# Mutating an antibody Fv against an archaeal winged helix-turn-helix protein

The target was a winged helix-turn-helix domain-containing protein from Archaea.

Target sequence: MAFNPTEKKLLNNLYAVRGWVSTRQIADRARLSWETADKYLKGLSEDDFVLQQSEGKKSLWKFNFDKWSELRKKSKKI

Starting Fv, with VH and VL each numbered sequentially: VH: QVQLQESGPGLVEPSGTLSLTCAVSGGSVSKGVILTWVRQTPGTGLEWIGEIINSEDTNYNPSLKSRVTISVDKSKNQFSLKLSSVIAADTAAYYCARIDLNGEIKEYWGQGTLVTVSS VL: DIQMTQSPSSLSASVGDRVSITCRASQNIDMTLNWYQQKPGKAPKLLINAANNLQSGVPSRVSGSGSGTDFTLTISSLQSEDFATYYCQQIYLFGSTFGQGTKVEIK

Folding the sequences together gives this model.
């Protein structure tokens, strides 16, 4: 699956942080608006590339290492 | 408390295989972790050898990739490094490390073990 | 391959000095950069992940900055326990490369 530049930036920053982060935190790192980050993170989460968790009314996001290991294993077979 | 300990022969003949084991206590080696090997010489500093993520997804230093295998023994709670066709330049202190990916992000390192490749 | 170049290779400083160590990546790595401290005879210790995320237990005088290709580790007021060698590490795209290290000597 090909990712656009915005998705790659979010994924790389989540991979680097490795823990749970808020939309504000990851948006700032990716130099994106909160709204743009929220939109793309929700899309990535629907496909399981990132994990989502609620903390009250705000969302936390984390890189999904399990999903990526699975995808990379299939890709290496090709 | 998580602890790591490297073990293996300290002397390896040229063209032989360097084989090290990292024993892990107080933590899993199978899921939610990155397991890593790093080496170091006084002249060259730290060199990343490779990693295995969730006991199944390996990534290796491109300069070593043809000679390196990292594997996990879940039953013994250990992971290992094999480096084939060794040369004098492979003489180094070898460290194992474990990165916890769940909960609080923590790195745990072994004390390191010296391996000498003698001609 | 992503190459990491640190500067300086070594420096000498007094307690209380502000020191800065730089690391340059051969290509854009976003913020996928870690900083390690290593004391003689000991394993490396992670100080900073993701360019500027300070690890638990690391004193606030230590900080990281930068993104893209240029990164800096700063110790705002050097203490005697800061004598060590410092390494940057990139982790971009599921690989890793260390910089060659910077030795900080305390007078």
């Amino acid at each position: 699956m090909a990712f656009n530049p915005t998705e790659k930036k979010l994924l790389n920053n989540l991979y680097a942080v490795r823990g749970w982060v808020s939309t504000r935190q990851i948006a700032d790192r990716a130099r994106l608006s909160w709204e743009t980050a929220d939109k793309y993170l929700k899309g990535l989460s629907e496909d399981d590339f990132v994990l989502q968790q609620s903390e009250g009314k705000k969302s936390l996001w984390k890189f999904n290492f399990d999903k990526w290991s699975e995808l990379r294993k299939k890709s290496k077979k090709i | 408390q998580v602890q790591l300990q490297e073990s293996g022969p300290g002397l390896v003949e040229p063209s032989g295989t360097l084989s090290l084991t990292c024993a892990v206590s107080g933590g899993s080696v199978s899921k939610g972790v990155i397991l890593t090997w790093v080496r170091q010489t006084p002249g060259t500093g730290l060199e990343w050898i490779g990693e295995i993520i969730n006991s199944e997804d390996t990534n290796y230093n491109p300069s070593l990739k043809s000679r390196v295998t990292i594997s996990v023994d879940k039953s013994k709670n250990q992971f290992s490094l094999k480096l084939s066709s060794v040369i004098a330049a492979d003489t180094a202190a070898y460290y194992c490390a474990r990165i916890d990916l769940n909960g609080e992000i923590k790195e745990y390192w072994g004390q390191g073990t010296l391996v000498t490749v003698s001609s | 391959d992503i190459q990491m170049t640190q500067s300086p290779s070594s420096l000498s400083a007094s307690v209380g000095d502000r020191v800065s160590i730089t690391c340059r990546a051969s290509q854009n790595i976003d913020m996928t950069l870690n900083w390690y401290q290593q004391k003689p005879g000991k394993a490396p210790k992670l100080l900073i992940n993701a360019a500027n995320n300070l690890q638990s237990g690391v004193p606030s005088r230590v900080s990281g900055s930068g993104s893209g290709t240029d990164f800096t580790l700063t110790i705002s007021s050097l203490q005697s326990e800061d004598f060590a060698t410092y390494y940057c590490q990139q982790i971009y795209l599921f690989g890793s490369t260390f910089g060659q290290g910077t030795k900080v000597e305390i007078k």

All structures and outcomes here came from computation, and none was measured in an experiment.

## Mutant 1: VH E56T, VH D57N and VL F94S

The predicted affinity of this triple mutant came out behind that of the starting Fv, which remained the working design. VH Asp57 had formed salt bridges with target Arg72 and Lys76, whereas neutral Asn only rested against target Ser69. VL Phe94 had nestled among target Tyr15, Phe63, Trp68 and Arg72, and Ser gave up nearly all of that. Either loss could have outweighed the gains, which included a backbone hydrogen bond from VH Thr56 to target Lys73.

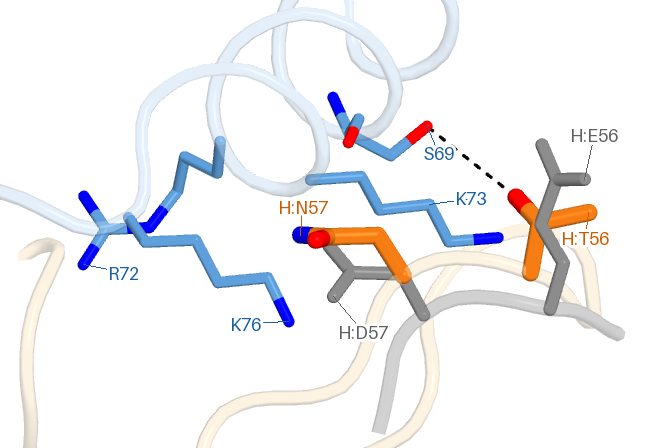
VH D57N and E56T near target Ser69, Arg72, Lys73 and Lys76, with old side chains gray, new ones orange and target residues blue. Each close-up shows one of several predicted models, with close polar atoms joined by dashes; only those that persist from model to model count as bonds in the text.

## Mutant 2: VH I34L and VL F94L

Relative to the working design, this pair was predicted to favor complex formation, and both mutations were carried forward. VH residue 34 stayed at the fringe of the interface, and VL Leu94 lost the aromatic contacts of Phe, so the local contacts did not explain the gain. Farther away, VL Asp30 left target Asn12 for a salt bridge with Lys9 and a hydrogen bond with Asn13, which may have helped.

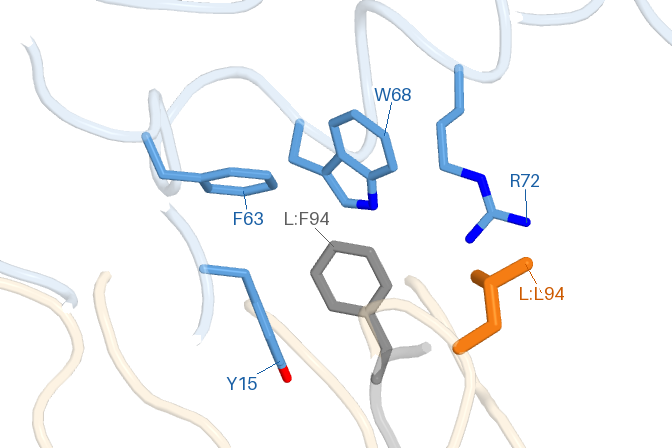
VL F94L with target Tyr15, Phe63, Trp68 and Arg72.

## Mutant 3: VH G32A, VH D57Y and VL N28R

Modelled binding after these mutations was sharply reduced, and they were dropped. VH Tyr57 lay against target Trp68 and Arg72 without the old salt bridge, and VH Ala32 lost a faint contact with target Asp66. VL Arg28 put a positive charge near target Arg31, where Asn had been neutral. Repulsion was a plausible cause, though it was never tested alone.

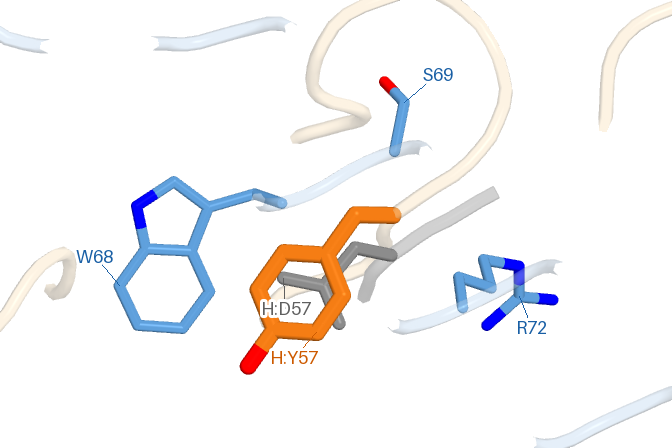
VH D57Y beside target Trp68, Ser69 and Arg72.

## Mutant 4: VL T32S, A50H and L93R

Checked in silico, this set looked like a major downgrade and was discarded. The Fv bound in a different pose. VL residues 32 and 50 left the area around target Ala16, with Ser32 reaching target Gln25 and His50 reaching target Gly19 and Trp20. VL Leu93 had sat against target Asn12, Tyr15, Phe63 and Trp68, a largely aromatic patch probably ill suited to a charge, and Arg only grazed target Asp28.

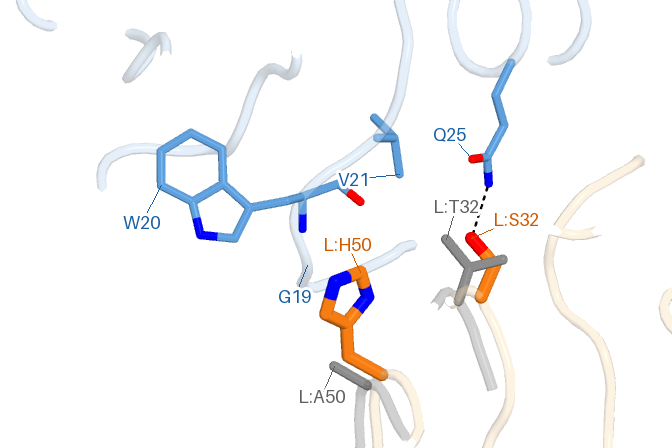
VL A50H and T32S near target Gly19, Trp20, Val21 and Gln25, with the old binder overlaid on the new pose.

## Mutant 5: VL M31Q

Predicted binding strength for VL M31Q was far lower than for the working design, so Met stayed. It had leaned on target Arg29, which the more polar Gln hardly reached. Next door, VL Asp30 lost its hold on target Lys9 and Asn13 and returned to Asn12. Met31 may therefore have both supplied packing and positioned its loop.

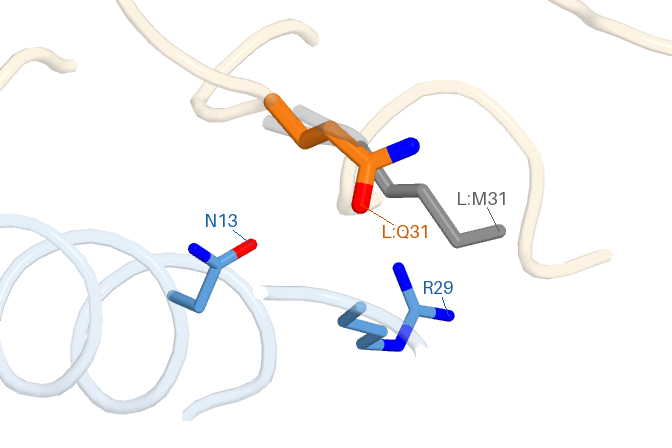
VL M31Q with target Asn13 and Arg29.

## Mutant 6: VH L34I and I105P

Set against the working design, this pair fell behind in computed affinity and was not kept. VH Ile34 gained contact with target Phe65, and VH Pro105 met target Arg18 as Ile had. However, VL Asp30 and Thr32 both lost target Asn13. Proline restricts the backbone, so it may have altered CDR-H3 and the way the Fv sat.

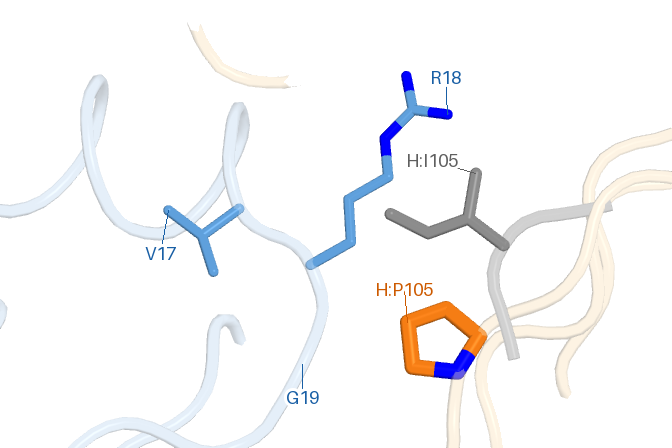
VH I105P next to target Val17, Arg18 and Gly19.

## Mutant 7: VH D57V, I99V and I105P

These mutations were predicted to strongly disfavor complex formation, and the working design stood. VH Val57 touched target Ser69 and Arg72 but could not form the salt bridge. VH Val99, like Ile before it, only skimmed target Arg18, and VH Pro105 drew back from that residue. VL Asp30 also lost target Lys9 and Asn13, leaving several possible causes.

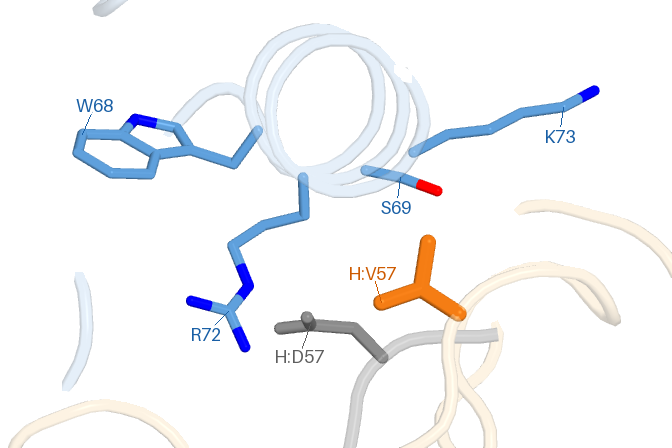
VH D57V among target Trp68, Ser69, Arg72 and Lys73.

## Mutant 8: VL D30E

Computed binding after VL D30E was about unchanged, and Asp was retained. The longer Glu lay along target Lys9 but lost the salt bridge to it and the hydrogen bond to target Asn13. VL Leu94 meanwhile picked up target Tyr15. Those particular Asp bonds thus seemed replaceable, at least with an acid still in place.

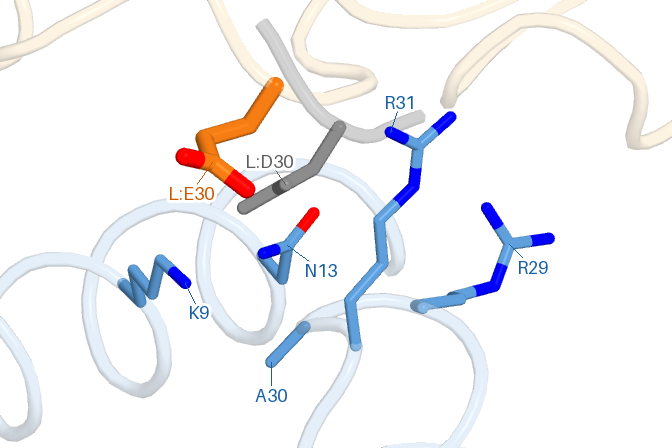
VL D30E with target Lys9, Asn13, Arg29, Ala30 and Arg31.

## Mutant 9: VH L34I

In silico, the lone VH L34I reversion looked like a wash, so Leu stayed. Ile sat more closely against target Tyr15, and hydrogen bonds appeared elsewhere, without net benefit. This made a useful control: it suggested that VL F94L had driven the gain in mutant 2, and VH I105P the loss in mutant 6.

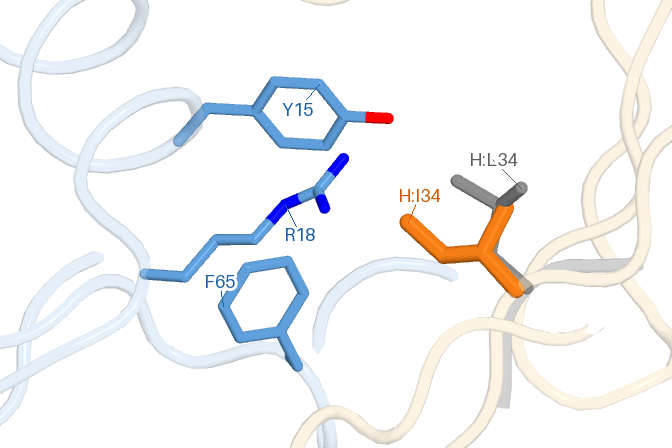
VH L34I near target Tyr15, Arg18 and Phe65.

## Mutant 10: VH L34R and I105M

Expected binding strength for this pair was far below that of the working design, and neither mutation was kept. VH Met105 preserved the contact with target Arg18 and added Phe65. VH Arg34 hydrogen-bonded to target Tyr15 but brought its charge close to target Arg18, which Leu had merely brushed. As in mutant 3, repulsion between arginines was a reasonable suspect.

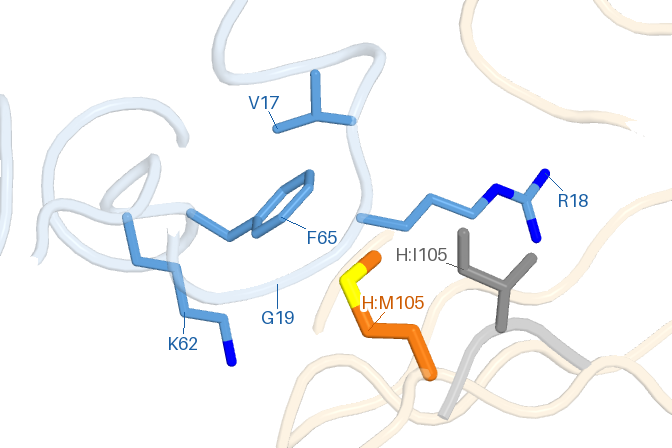
VH I105M with target Val17, Arg18, Gly19, Lys62 and Phe65.

## Mutant 11: VH E56D and G103R

The predicted affinity of this double mutant came out far behind, and it was set aside. VH Asp56 kept the salt bridge with target Lys73 but no longer rested on Ser69. VH Arg103, like Gly, made only glancing contact with target Lys62. These modest changes did not readily explain so large a drop, although VL Asp30 again lost target Lys9 and Asn13.

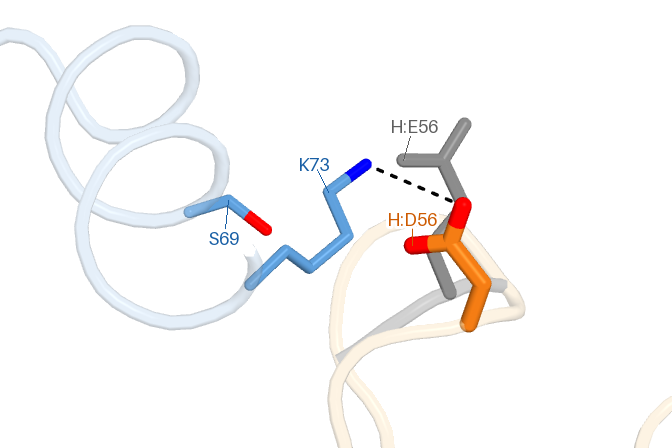
VH E56D beside target Ser69 and Lys73, with the old binder overlaid on the new pose.

## Mutant 12: VH D57A

Relative to the working design, VH D57A favored complex formation in the model and was carried forward. Ala gave up the salt bridge with target Arg72 and fitted against both that residue and Ser69. Nearby, VH Ile53 met target Ser69, VH Glu56 settled against target Lys73, and VH Glu51 hydrogen-bonded to target Tyr15. A small side chain perhaps let CDR-H2 seat better, and the lost salt bridge now seemed a poor explanation for mutants 1, 3 and 7.

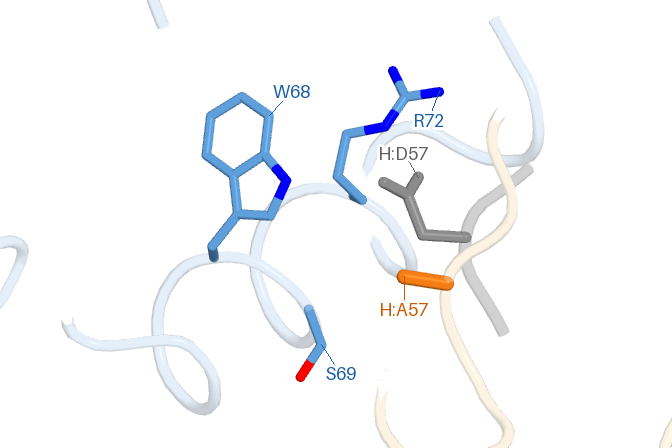
VH D57A with target Trp68, Ser69 and Arg72.

## Mutant 13: VL D30V and Y92F

Predicted binding after these mutations was greatly reduced, and both were dropped. VL Val30 kept contact with target Ala30 but lost the salt bridge to Lys9 and the hydrogen bond to Asn13. VL Phe92 made firmer contact with target Asn12 than Tyr had. Since Glu had been tolerated at VL 30, losing the negative charge seemed the likelier cause.

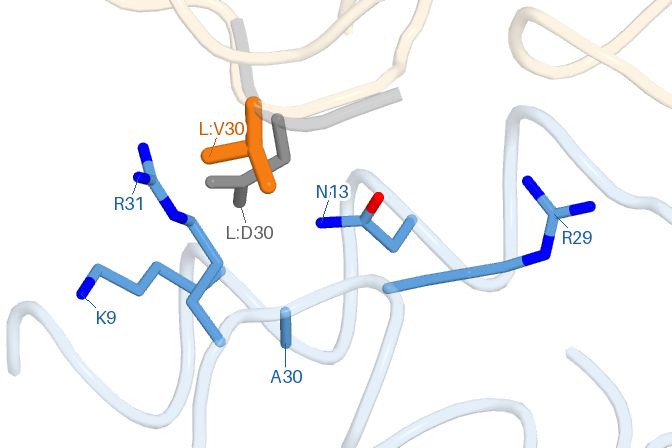
VL D30V near target Lys9, Asn13, Arg29, Ala30 and Arg31.

## Mutant 14: VH L101V and VL L93Q

On computational testing, this pair looked like a severe downgrade and was not adopted. VH Val101 reproduced the contacts of Leu, a backbone hydrogen bond to target Lys62 and packing against Phe65. VL Leu93 had been tucked among target Leu11, Asn12, Tyr15, Phe63 and Trp68, whereas polar Gln found no lasting contact. Suspicion therefore fell mainly on VL L93Q.

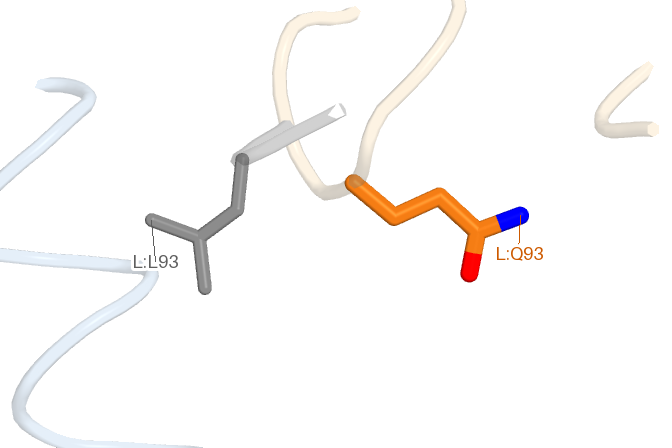
VL L93Q with the old binder overlaid on the new pose and no target residue near enough to draw.

## Mutant 15: VH E56Y and L101Y

Modelled binding strength with these two tyrosines was roughly level with the working design, which was left as it was. VH Tyr56 kept the contacts with target Ser69 and Lys73 and added a backbone hydrogen bond to Lys76. VH Tyr101 stayed on target Phe65 while trading the bond to Lys62 for one to Asp66. Both sites seemed to have room for a ring, though opposing effects could have cancelled.

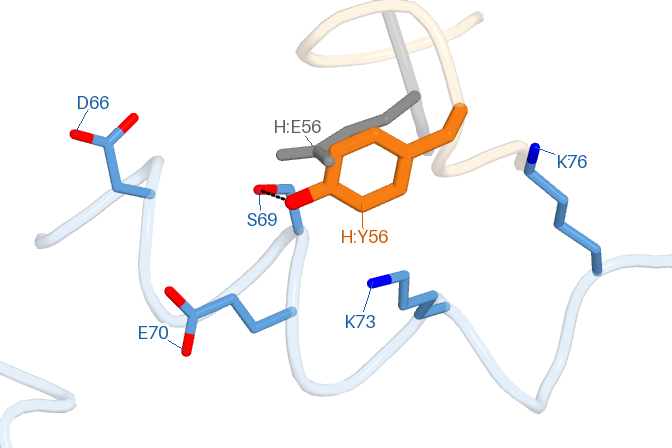
VH E56Y with target Asp66, Ser69, Glu70, Lys73 and Lys76.

## Mutant 16: VL L93A

The computed affinity of VL L93A trailed the working design by a wide margin, so Leu stayed. Ala retained only a faint contact with target Asn12 and lost Leu11, Tyr15, Phe63 and Trp68. This single mutation isolated the position also changed in mutants 4 and 14. Being nonpolar was apparently not enough, as the side chain also needed the bulk to reach into the patch.

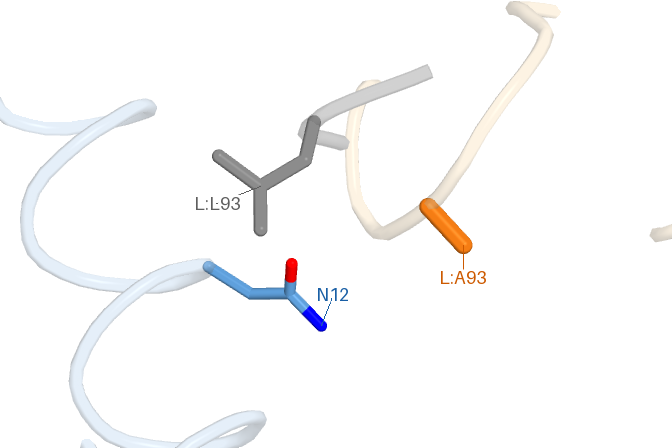
VL L93A beside target Asn12, with the old binder overlaid on the new pose.

## Mutant 17: VH I53L, VL Y92D and VL L94Y

Relative to the working design, this trio was predicted to favor complex formation, and it was kept. VH Leu53 held on to target Ser69, adding a backbone hydrogen bond to it and contact with Phe65. VL Tyr94 stayed against target Trp68 and Arg72 and extended to Ile78, hydrogen-bonding to its backbone. VL Asp92 remained as peripheral as Tyr had been, while VH Glu107 gained a salt bridge with target Arg18. The added reach at VH 53 and VL 94 may have helped, but no mutation could be credited alone.

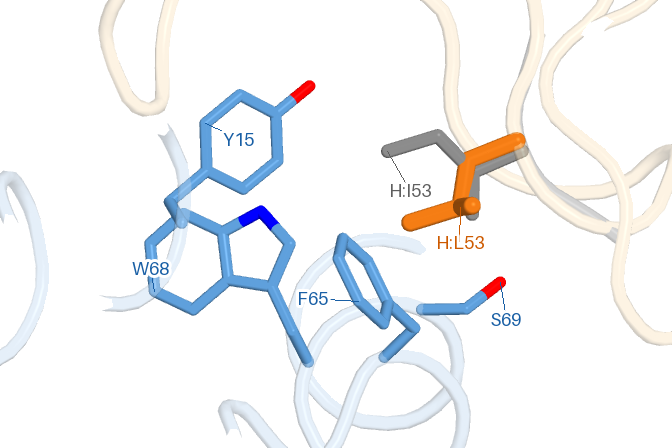
VH I53L with target Tyr15, Phe65, Trp68 and Ser69.

## The resulting design and what the predictions favored

Mutant 17 was the best design overall, with a confidently modelled interface and far better predicted binding than the start. It differed from the starting Fv by VH I34L, I53L and D57A, and VL Y92D and F94Y.

Final sequence: VH: QVQLQESGPGLVEPSGTLSLTCAVSGGSVSKGVLLTWVRQTPGTGLEWIGEILNSEATNYNPSLKSRVTISVDKSKNQFSLKLSSVIAADTAAYYCARIDLNGEIKEYWGQGTLVTVSS VL: DIQMTQSPSSLSASVGDRVSITCRASQNIDMTLNWYQQKPGKAPKLLINAANNLQSGVPSRVSGSGSGTDFTLTISSLQSEDFATYYCQQIDLYGSTFGQGTKVEIK

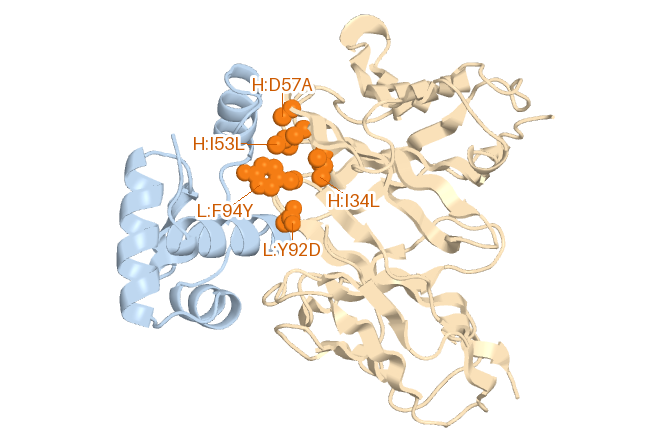
The whole final complex, with the target pale blue, the binder pale orange and side chains that differ from the start as orange spheres.

The clearest preferences were for Leu at VL 93, filling the hydrophobic patch of target Leu11, Tyr15, Phe63 and Trp68, and Met at VL 31, against target Arg29. The predictions also appeared to favor an acid at VL 30, facing target Lys9, with Asp and Glu about equal. At VH 57 they preferred small Ala to a salt-bridging Asp. Leu at VH 53 and Tyr at VL 94 extended the contact with the target's C-terminal region, but were supported only as a set with VL Asp92.

The predictions argued against small or polar residues at VL 93, Gln at VL 31 and probably Pro at VH 105. Less certainly, since these came with other mutations, they disfavored Arg at VL 28 and VH 34, near target Arg31 and Arg18. Overall, they favored well-fitted hydrophobic side chains on the target's aromatic surface and no added positive charge near its basic residues.